Variants of a minibinder against Alternaria prefoldin

A tryptophan near the start of the chain stood out in the binding site on prefoldin from Alternaria, a mostly helical surface where aromatic and aliphatic side chains lay among acidic ones. The binder was an 88-residue minibinder that rested its third helix along this surface. All structures and outcomes here were computed rather than measured, with each change in binding reflecting how a structure prediction model rated that variant's interface.

Target sequence: MSTPYSTPRLTLFSTTFWEVLPSHYDKIITRWSKIAHLHHEAKSDILATDRAGAVASLKAELEMLDRDVEEYRKLVNGVDITDIAGVYVVGGRPRHRALEIAKEDKKDLEESLSLVEEHVKEIKADIAYGFEEMEQP

Starting binder sequence: GLTKEERKEIRKEIKKLKKELKEFKANLRALEKALKNGTTEVKFVGNFPIFREFKPRNAKDLKLLIQATKVKILQTKVKIQILEGMLR

A model of the two together, with the target as the first chain:
Amino acid sequence: MSTPYSTPRLTLFSTTFWEVLPSHYDKIITRWSKIAHLHHEAKSDILATDRAGAVASLKAELEMLDRDVEEYRKLVNGVDITDIAGVYVVGGRPRHRALEIAKEDKKDLEESLSLVEEHVKEIKADIAYGFEEMEQP
Amino acid sequence: GLTKEERKEIRKEIKKLKKELKEFKANLRALEKALKNGTTEVKFVGNFPIFREFKPRNAKDLKLLIQATKVKILQTKVKIQILEGMLR
Repeated sequence: MSTPYSTPRLTLFSTTFWEVLPSHYDKIITRWSKIAHLHHEAKSDILATDRAGAVASLKAELEMLDRDVEEYRKLVNGVDITDIAGVYVVGGRPRHRALEIAKEDKKDLEESLSLVEEHVKEIKADIAYGFEEMEQP
Repeated sequence: GLTKEERKEIRKEIKKLKKELKEFKANLRALEKALKNGTTEVKFVGNFPIFREFKPRNAKDLKLLIQATKVKILQTKVKIQILEGMLR
């Protein structure tokens, strides 16, 4: 008979963990904005003289974005429904209600990760297509 | 047990978080409306850095900001639940 409230639950009850997950998503948003800006600069005729620098910076930021998404994926995948349910049980919800809410919360987190992964694929494709277009006469 | 001062601080924080939750939910609706209407012009409520610092330029930016707002809502709900549990 294992306890459902083992060591991982104590980690999830920490308000520090729930601060880290959303702040990490904010980091992804900030980097996304920077990548979009660098991509725009790389395509600009006004900035053509530093195009190689913009391309190098863009490649570096894309690599960092991949790492940010991997870290976010680990955070989201590390959140177990039973750990979330434990939060609601402590808050006074009946166990079956806590489980229902926790399933919905976990699904919301998984959707946030799926959306980010989709957008990263899309921006990478947009950037690759843009470079191919610039190289063609 | 929690001290009288600790309980007072927790109740104060819960009140603050409930206000922020309402503001995040309002901002989410405003963002979703902007996406549906094809605009990036959104008036936000509350004093949140993400809405001041990230200016959406297109639908992709709006979608990312919508999802960030949903994550903030979830964070805020969980924080309230934890703090309410500490008072029980």

In the starting design, that tryptophan, the target's Trp18, was in contact with binder residues Leu74, Gln75 and Val78. Earlier in the same helix, the binder's Leu64 lay against the target's Trp32 and His119. Every mutation below was made in the binder, and each variant was built on and compared with the best design so far.

Phe48His, in a binder loop, left predicted binding about the same. The phenylalanine had made no consistent contact with the target, and the histidine only grazed the target's Asp26. The position probably lay too far out for a more polar ring to matter, and the starting design was retained.

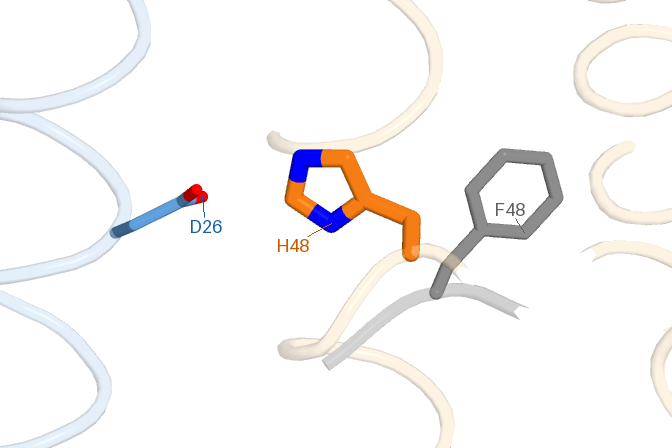
Phe48His, with the old side chain in gray, the new one in orange and the target's Asp26 in blue. Each close-up shows one of several predicted models, with close polar atoms joined by dashes; the text goes by what most predictions agree on, which may be fewer bonds.

Ala68Val, in the third helix, was predicted to bind far worse. Alanine had rested against the target's Tyr25, while valine reached Ile29 as well. Elsewhere, the binder's Phe54 gained contact with the target's Trp32, but the binder's Asp61 lost its hydrogen bond to that tryptophan. A plausible reading is that the branched side chain was too bulky for such a close approach and disturbed the fit nearby, at a cost the added hydrophobic contact could not repay. Ala68 stayed.

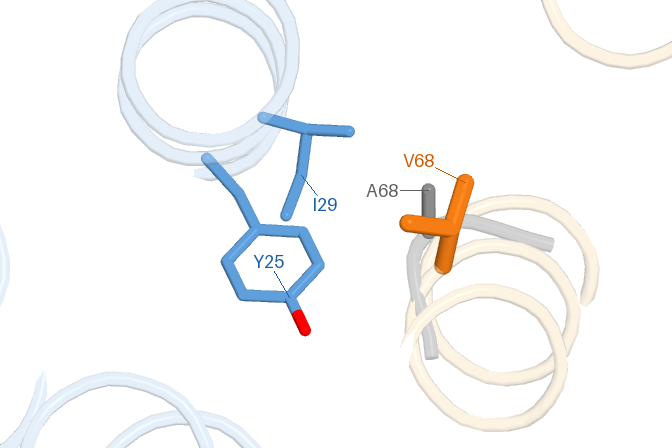
Ala68Val, shown with the target's Tyr25 and Ile29.

Gln81Phe, toward the end of the third helix, was expected to reduce affinity. Glutamine had lain against the target's Val87, Tyr88 and Gly91, and phenylalanine exchanged Val87 for Arg93. The salt bridge from binder Lys77 to target Asp105 disappeared, as did the hydrogen bond from binder Arg88 to the backbone of target Gly91. The rigid ring may have been too large to settle here without displacing its neighbors, and it was not kept.

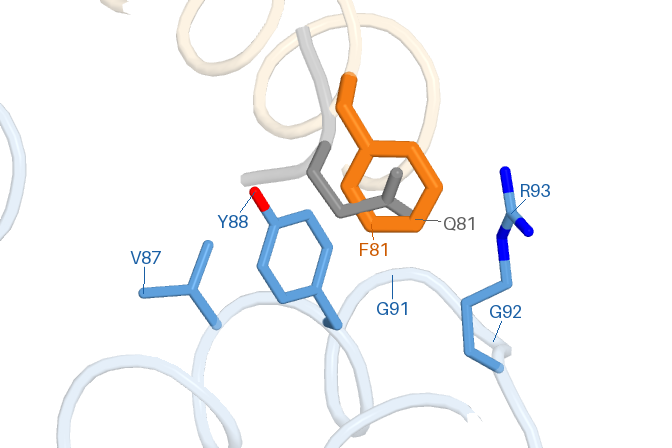
Gln81Phe, shown with the target's Val87, Tyr88, Gly91, Gly92 and Arg93.

With Gln81Ala at the same position, computed binding went up sharply. Alanine kept the contacts with the target's Val87 and Tyr88, gave up Gly91 and added no new partner. Taken with the phenylalanine result, this suggested that size mattered more than hydrophobicity alone. A methyl group could meet this nonpolar patch without crowding it or burying a polar amide, and alanine also favors helices. This variant became the best design so far.

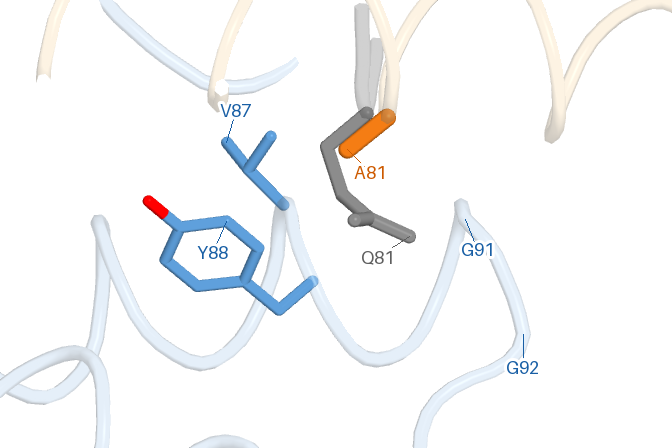
Gln81Ala, shown with the target's Val87, Tyr88, Gly91 and Gly92.

Leu74Ile, in the middle of the third helix, was expected to enhance affinity. In the design carrying Ala81, leucine had contacted the target's Phe17, Asp105 and Leu109. Isoleucine held on to Asp105 and Leu109 but met Trp18 in place of Phe17. Because these side chains are equal in size and similarly hydrophobic, the gain probably came from shape, with the earlier branch fitting better beside the tryptophan ring. Ile74 was carried forward along with Ala81.

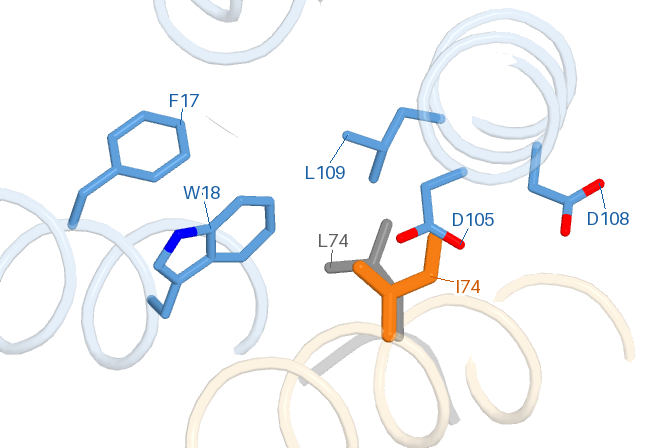
Leu74Ile, shown with the target's Phe17, Trp18, Asp105, Asp108 and Leu109.

Gly85Ser, near the end of the third helix, made little difference to computed binding. Glycine had only skimmed the target's Val90 and Gly91, whereas serine settled against Val90. This small addition at the rim of the site apparently counted for little, and Gly85 remained.

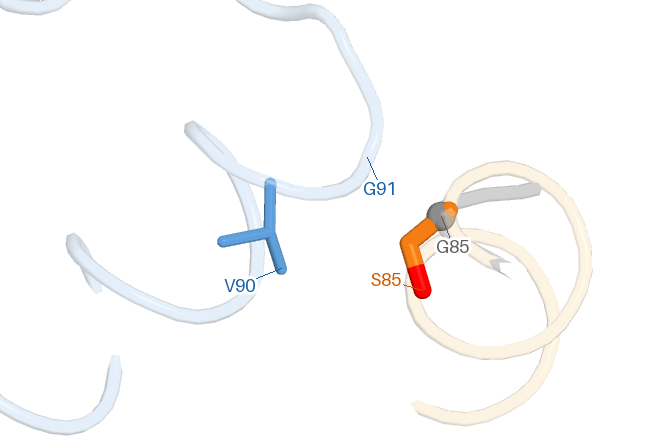
Gly85Ser, shown with the target's Val90 and Gly91.

Gln67Gly, in the third helix, was about as likely to bind as the best design so far, by the model. Glutamine had lain along the target's Glu111, Ser112 and Leu115 and formed a hydrogen bond to the backbone of Ser112. Glycine was left with a faint contact to the target's Tyr25. The contacts did not explain why so much could be removed at no evident cost. The mutation was not adopted.

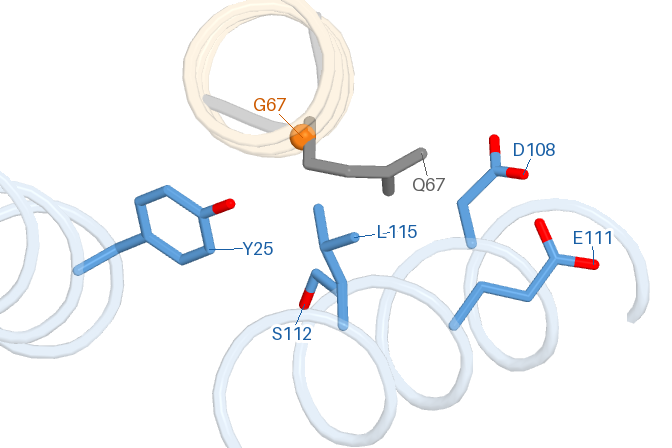
Gln67Gly, shown with the target's Tyr25, Asp108, Glu111, Ser112 and Leu115.

Ile50Met, in the binder's second helix, was expected to leave affinity essentially unchanged. Isoleucine had been only just within reach of the target's Asp26 and Ile29, and methionine found no lasting partner on the target. There seemed to be little interaction to lose, and Ile50 was kept.

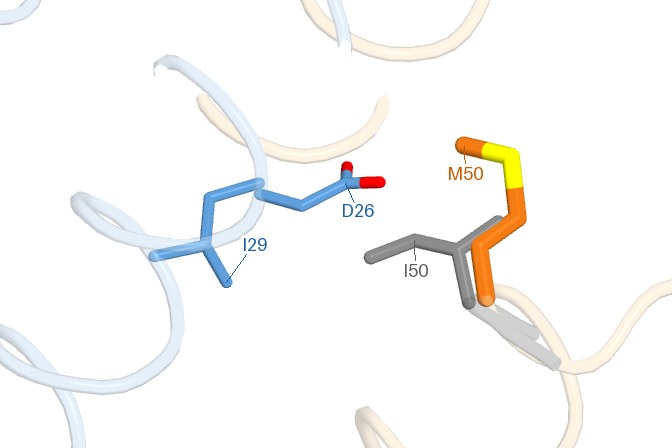
Ile50Met, shown with the target's Asp26 and Ile29.

Lys77His, in the third helix, was predicted to bind about equally well. Lysine had leaned on the target's Tyr88 and formed a salt bridge with Asp105. Histidine preserved the tyrosine contact but not the bridge, while the binder's Ile82 picked up the target's Phe13. Either the charge pair was worth little, as is common for those exposed to water, or the new contact offset its loss. Lys77 stayed in place.

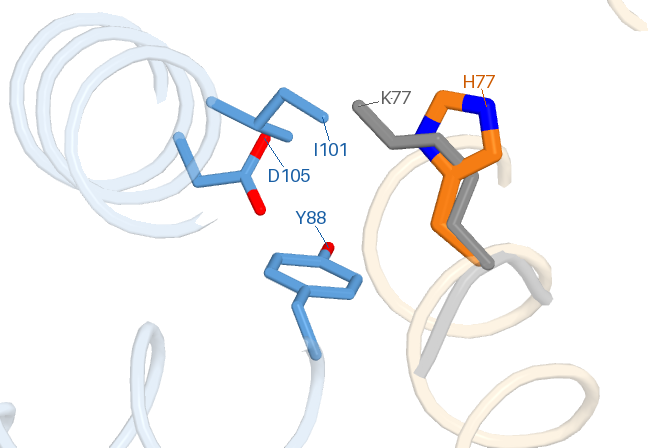
Lys77His, shown with the target's Tyr88, Ile101 and Asp105.

Computed binding held steady with Arg88Gln, at the binder's C terminus. Arginine had rested on Gly92 in a target loop, and the shorter, neutral glutamine made no persistent contact. Chain ends tend to be mobile, which may be why this contact was dispensable. The best design so far kept its arginine.

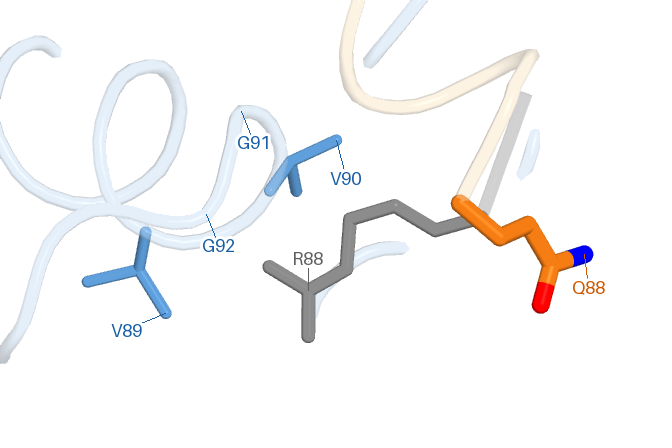
Arg88Gln, shown with the target's Val89, Val90, Gly91 and Gly92.

The Ile82Thr variant, altered late in the third helix, was expected to be neither a stronger nor a weaker binder. Isoleucine had sat against the target's Thr11 and Ser14, while the smaller threonine merely brushed Val87. A hydrophobic side chain probably gained little from such small polar partners to begin with. The mutation was set aside.

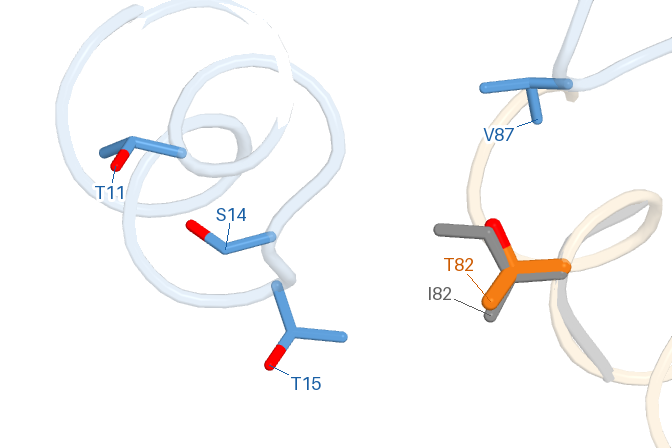
Ile82Thr, shown with the target's Thr11, Ser14, Thr15 and Val87.

Leu64Met, early in the third helix, had no clear effect on predicted affinity. Leucine had nestled among the target's Ile29, Trp32, Leu115 and His119, with a hydrogen bond from its backbone to the target's Tyr25. Methionine preserved all of this and also reached the target's Val116. The largely nonpolar pocket appeared to accept either hydrophobic side chain without rewarding the longer reach, and Leu64 was retained.

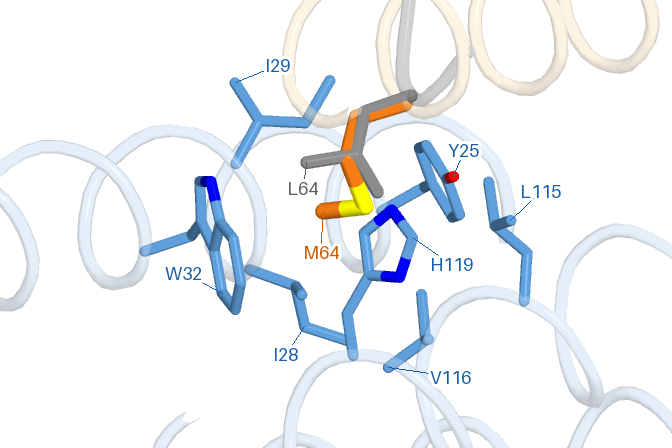
Leu64Met, shown with the target's Tyr25, Ile28, Ile29, Trp32, Leu115, Val116 and His119.

Lys70Val, also in the third helix, left the design no more or less likely to bind, by the model. Lysine had made only glancing contact with the target's Asp108 and Glu111, and valine sat more closely against Asp108. No salt bridge was given up, and a nonpolar group presumably had little to offer an acidic neighbor. Lys70 remained.

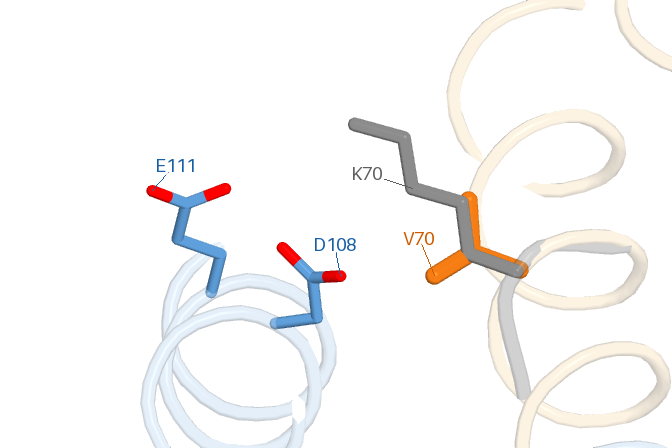
Lys70Val, shown with the target's Asp108 and Glu111.

With Lys60Gln, at the start of the third helix, computed binding stayed roughly level. Both residues lay against the target's His119 and made a backbone hydrogen bond to it. Lysine's salt bridge with the target's Glu122 became a neutral hydrogen bond, suggesting that a polar partner served about as well as a charged one. The mutation was not carried forward.

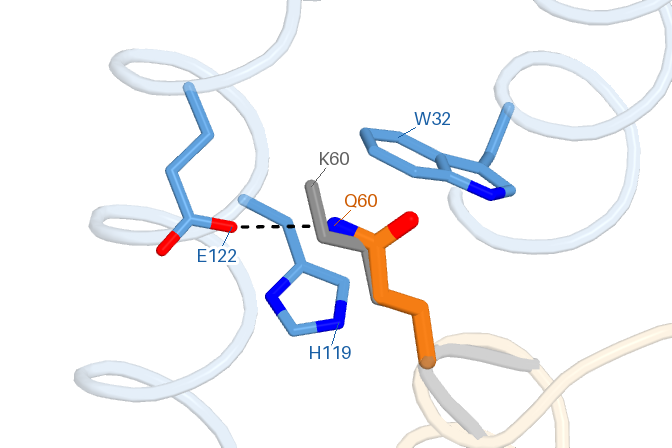
Lys60Gln, shown with the target's Trp32, His119 and Glu122.

Gln67Glu was predicted to bind much like the best design so far. Glutamate kept glutamine's contacts with the target's Ser112 and Leu115 and added Tyr25, but lacked the hydrogen bond to the Ser112 backbone and put a negative charge near the target's Glu111. Meanwhile, the binder's Lys70 formed a salt bridge with Glu111. These effects may have cancelled, although the similar result with glycine pointed more simply to a tolerant position. Gln67 was kept.

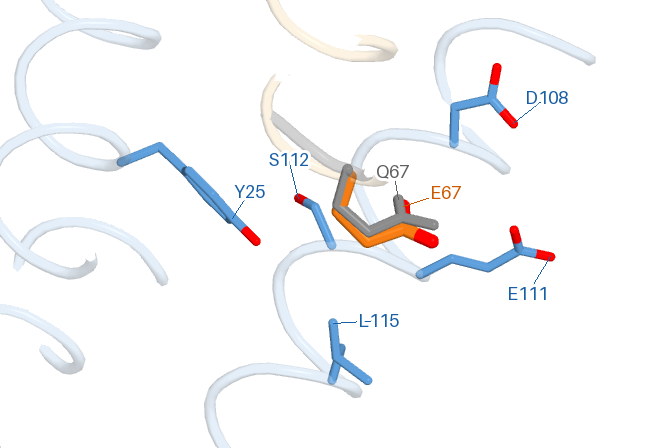
Gln67Glu, shown with the target's Tyr25, Asp108, Glu111, Ser112 and Leu115.

Lys63Tyr, early in the third helix, was expected neither to enhance nor to reduce affinity. The tyrosine lay against the target's Leu115 as the lysine had, and the binder's Gln67 lost its hydrogen bond to the backbone of target Ser112. The ring seemed to offer no net advantage over lysine's hydrocarbon stem, and Lys63 stayed.

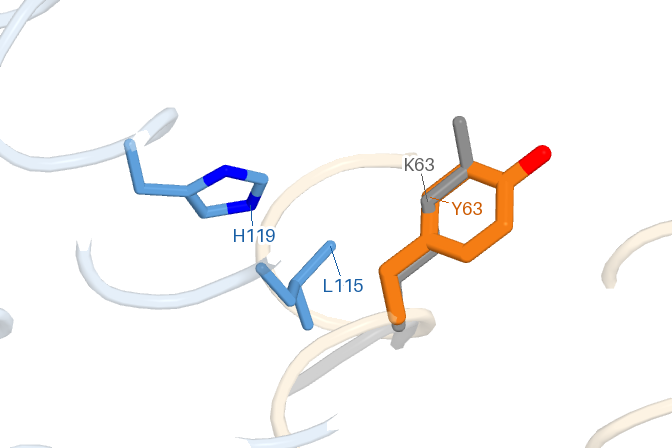
Lys63Tyr, shown with the target's Leu115 and His119.

The best design overall combined Gln81Ala and Leu74Ile. It was predicted to bind far better than the starting design, and its interface was modelled with confidence.

Final binder sequence: GLTKEERKEIRKEIKKLKKELKEFKANLRALEKALKNGTTEVKFVGNFPIFREFKPRNAKDLKLLIQATKVKIIQTKVKIAILEGMLR

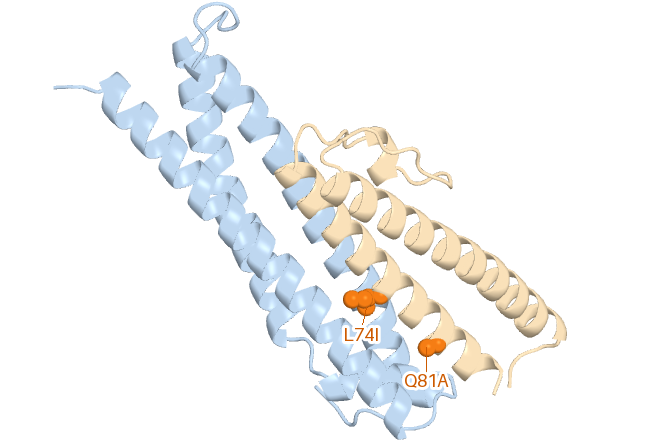
The whole final complex, with the target in pale blue, the binder in pale orange and the side chains that differ from the start, Ile74 and Ala81, as orange spheres.

For this target, the predictions favored a closely fitting helix with compact nonpolar side chains at the sensitive positions. They preferred alanine at binder position 81, against the target's Val87 and Tyr88, and at position 68, against the target's Tyr25. At binder position 74, beside the target's Trp18 and Leu109, they preferred isoleucine to leucine, while either leucine or methionine served at position 64, by the target's Trp32.

Other binder residues contributed to the modelled interface but were never varied, so their importance remained untested. Phe54, Val71 and Val78 supplied nonpolar contact with the target's Ile29, Pro22 and Trp18, respectively. The binder's Asp61 and Gln75 formed hydrogen bonds to the target's Trp32 and the backbone of Trp18, and the binder's Lys72 and Lys79 paired with the target's Asp26 and Glu19.

The predictions were largely indifferent to the mutations tried at binder positions 48, 50, 60, 63, 67, 70, 77, 82, 85 and 88, even where a salt bridge or hydrogen bond was lost. What they disfavored was bulk where the helix seemed to need a close approach, namely valine at position 68 and phenylalanine or glutamine at position 81, even though each reached more of the target than alanine did.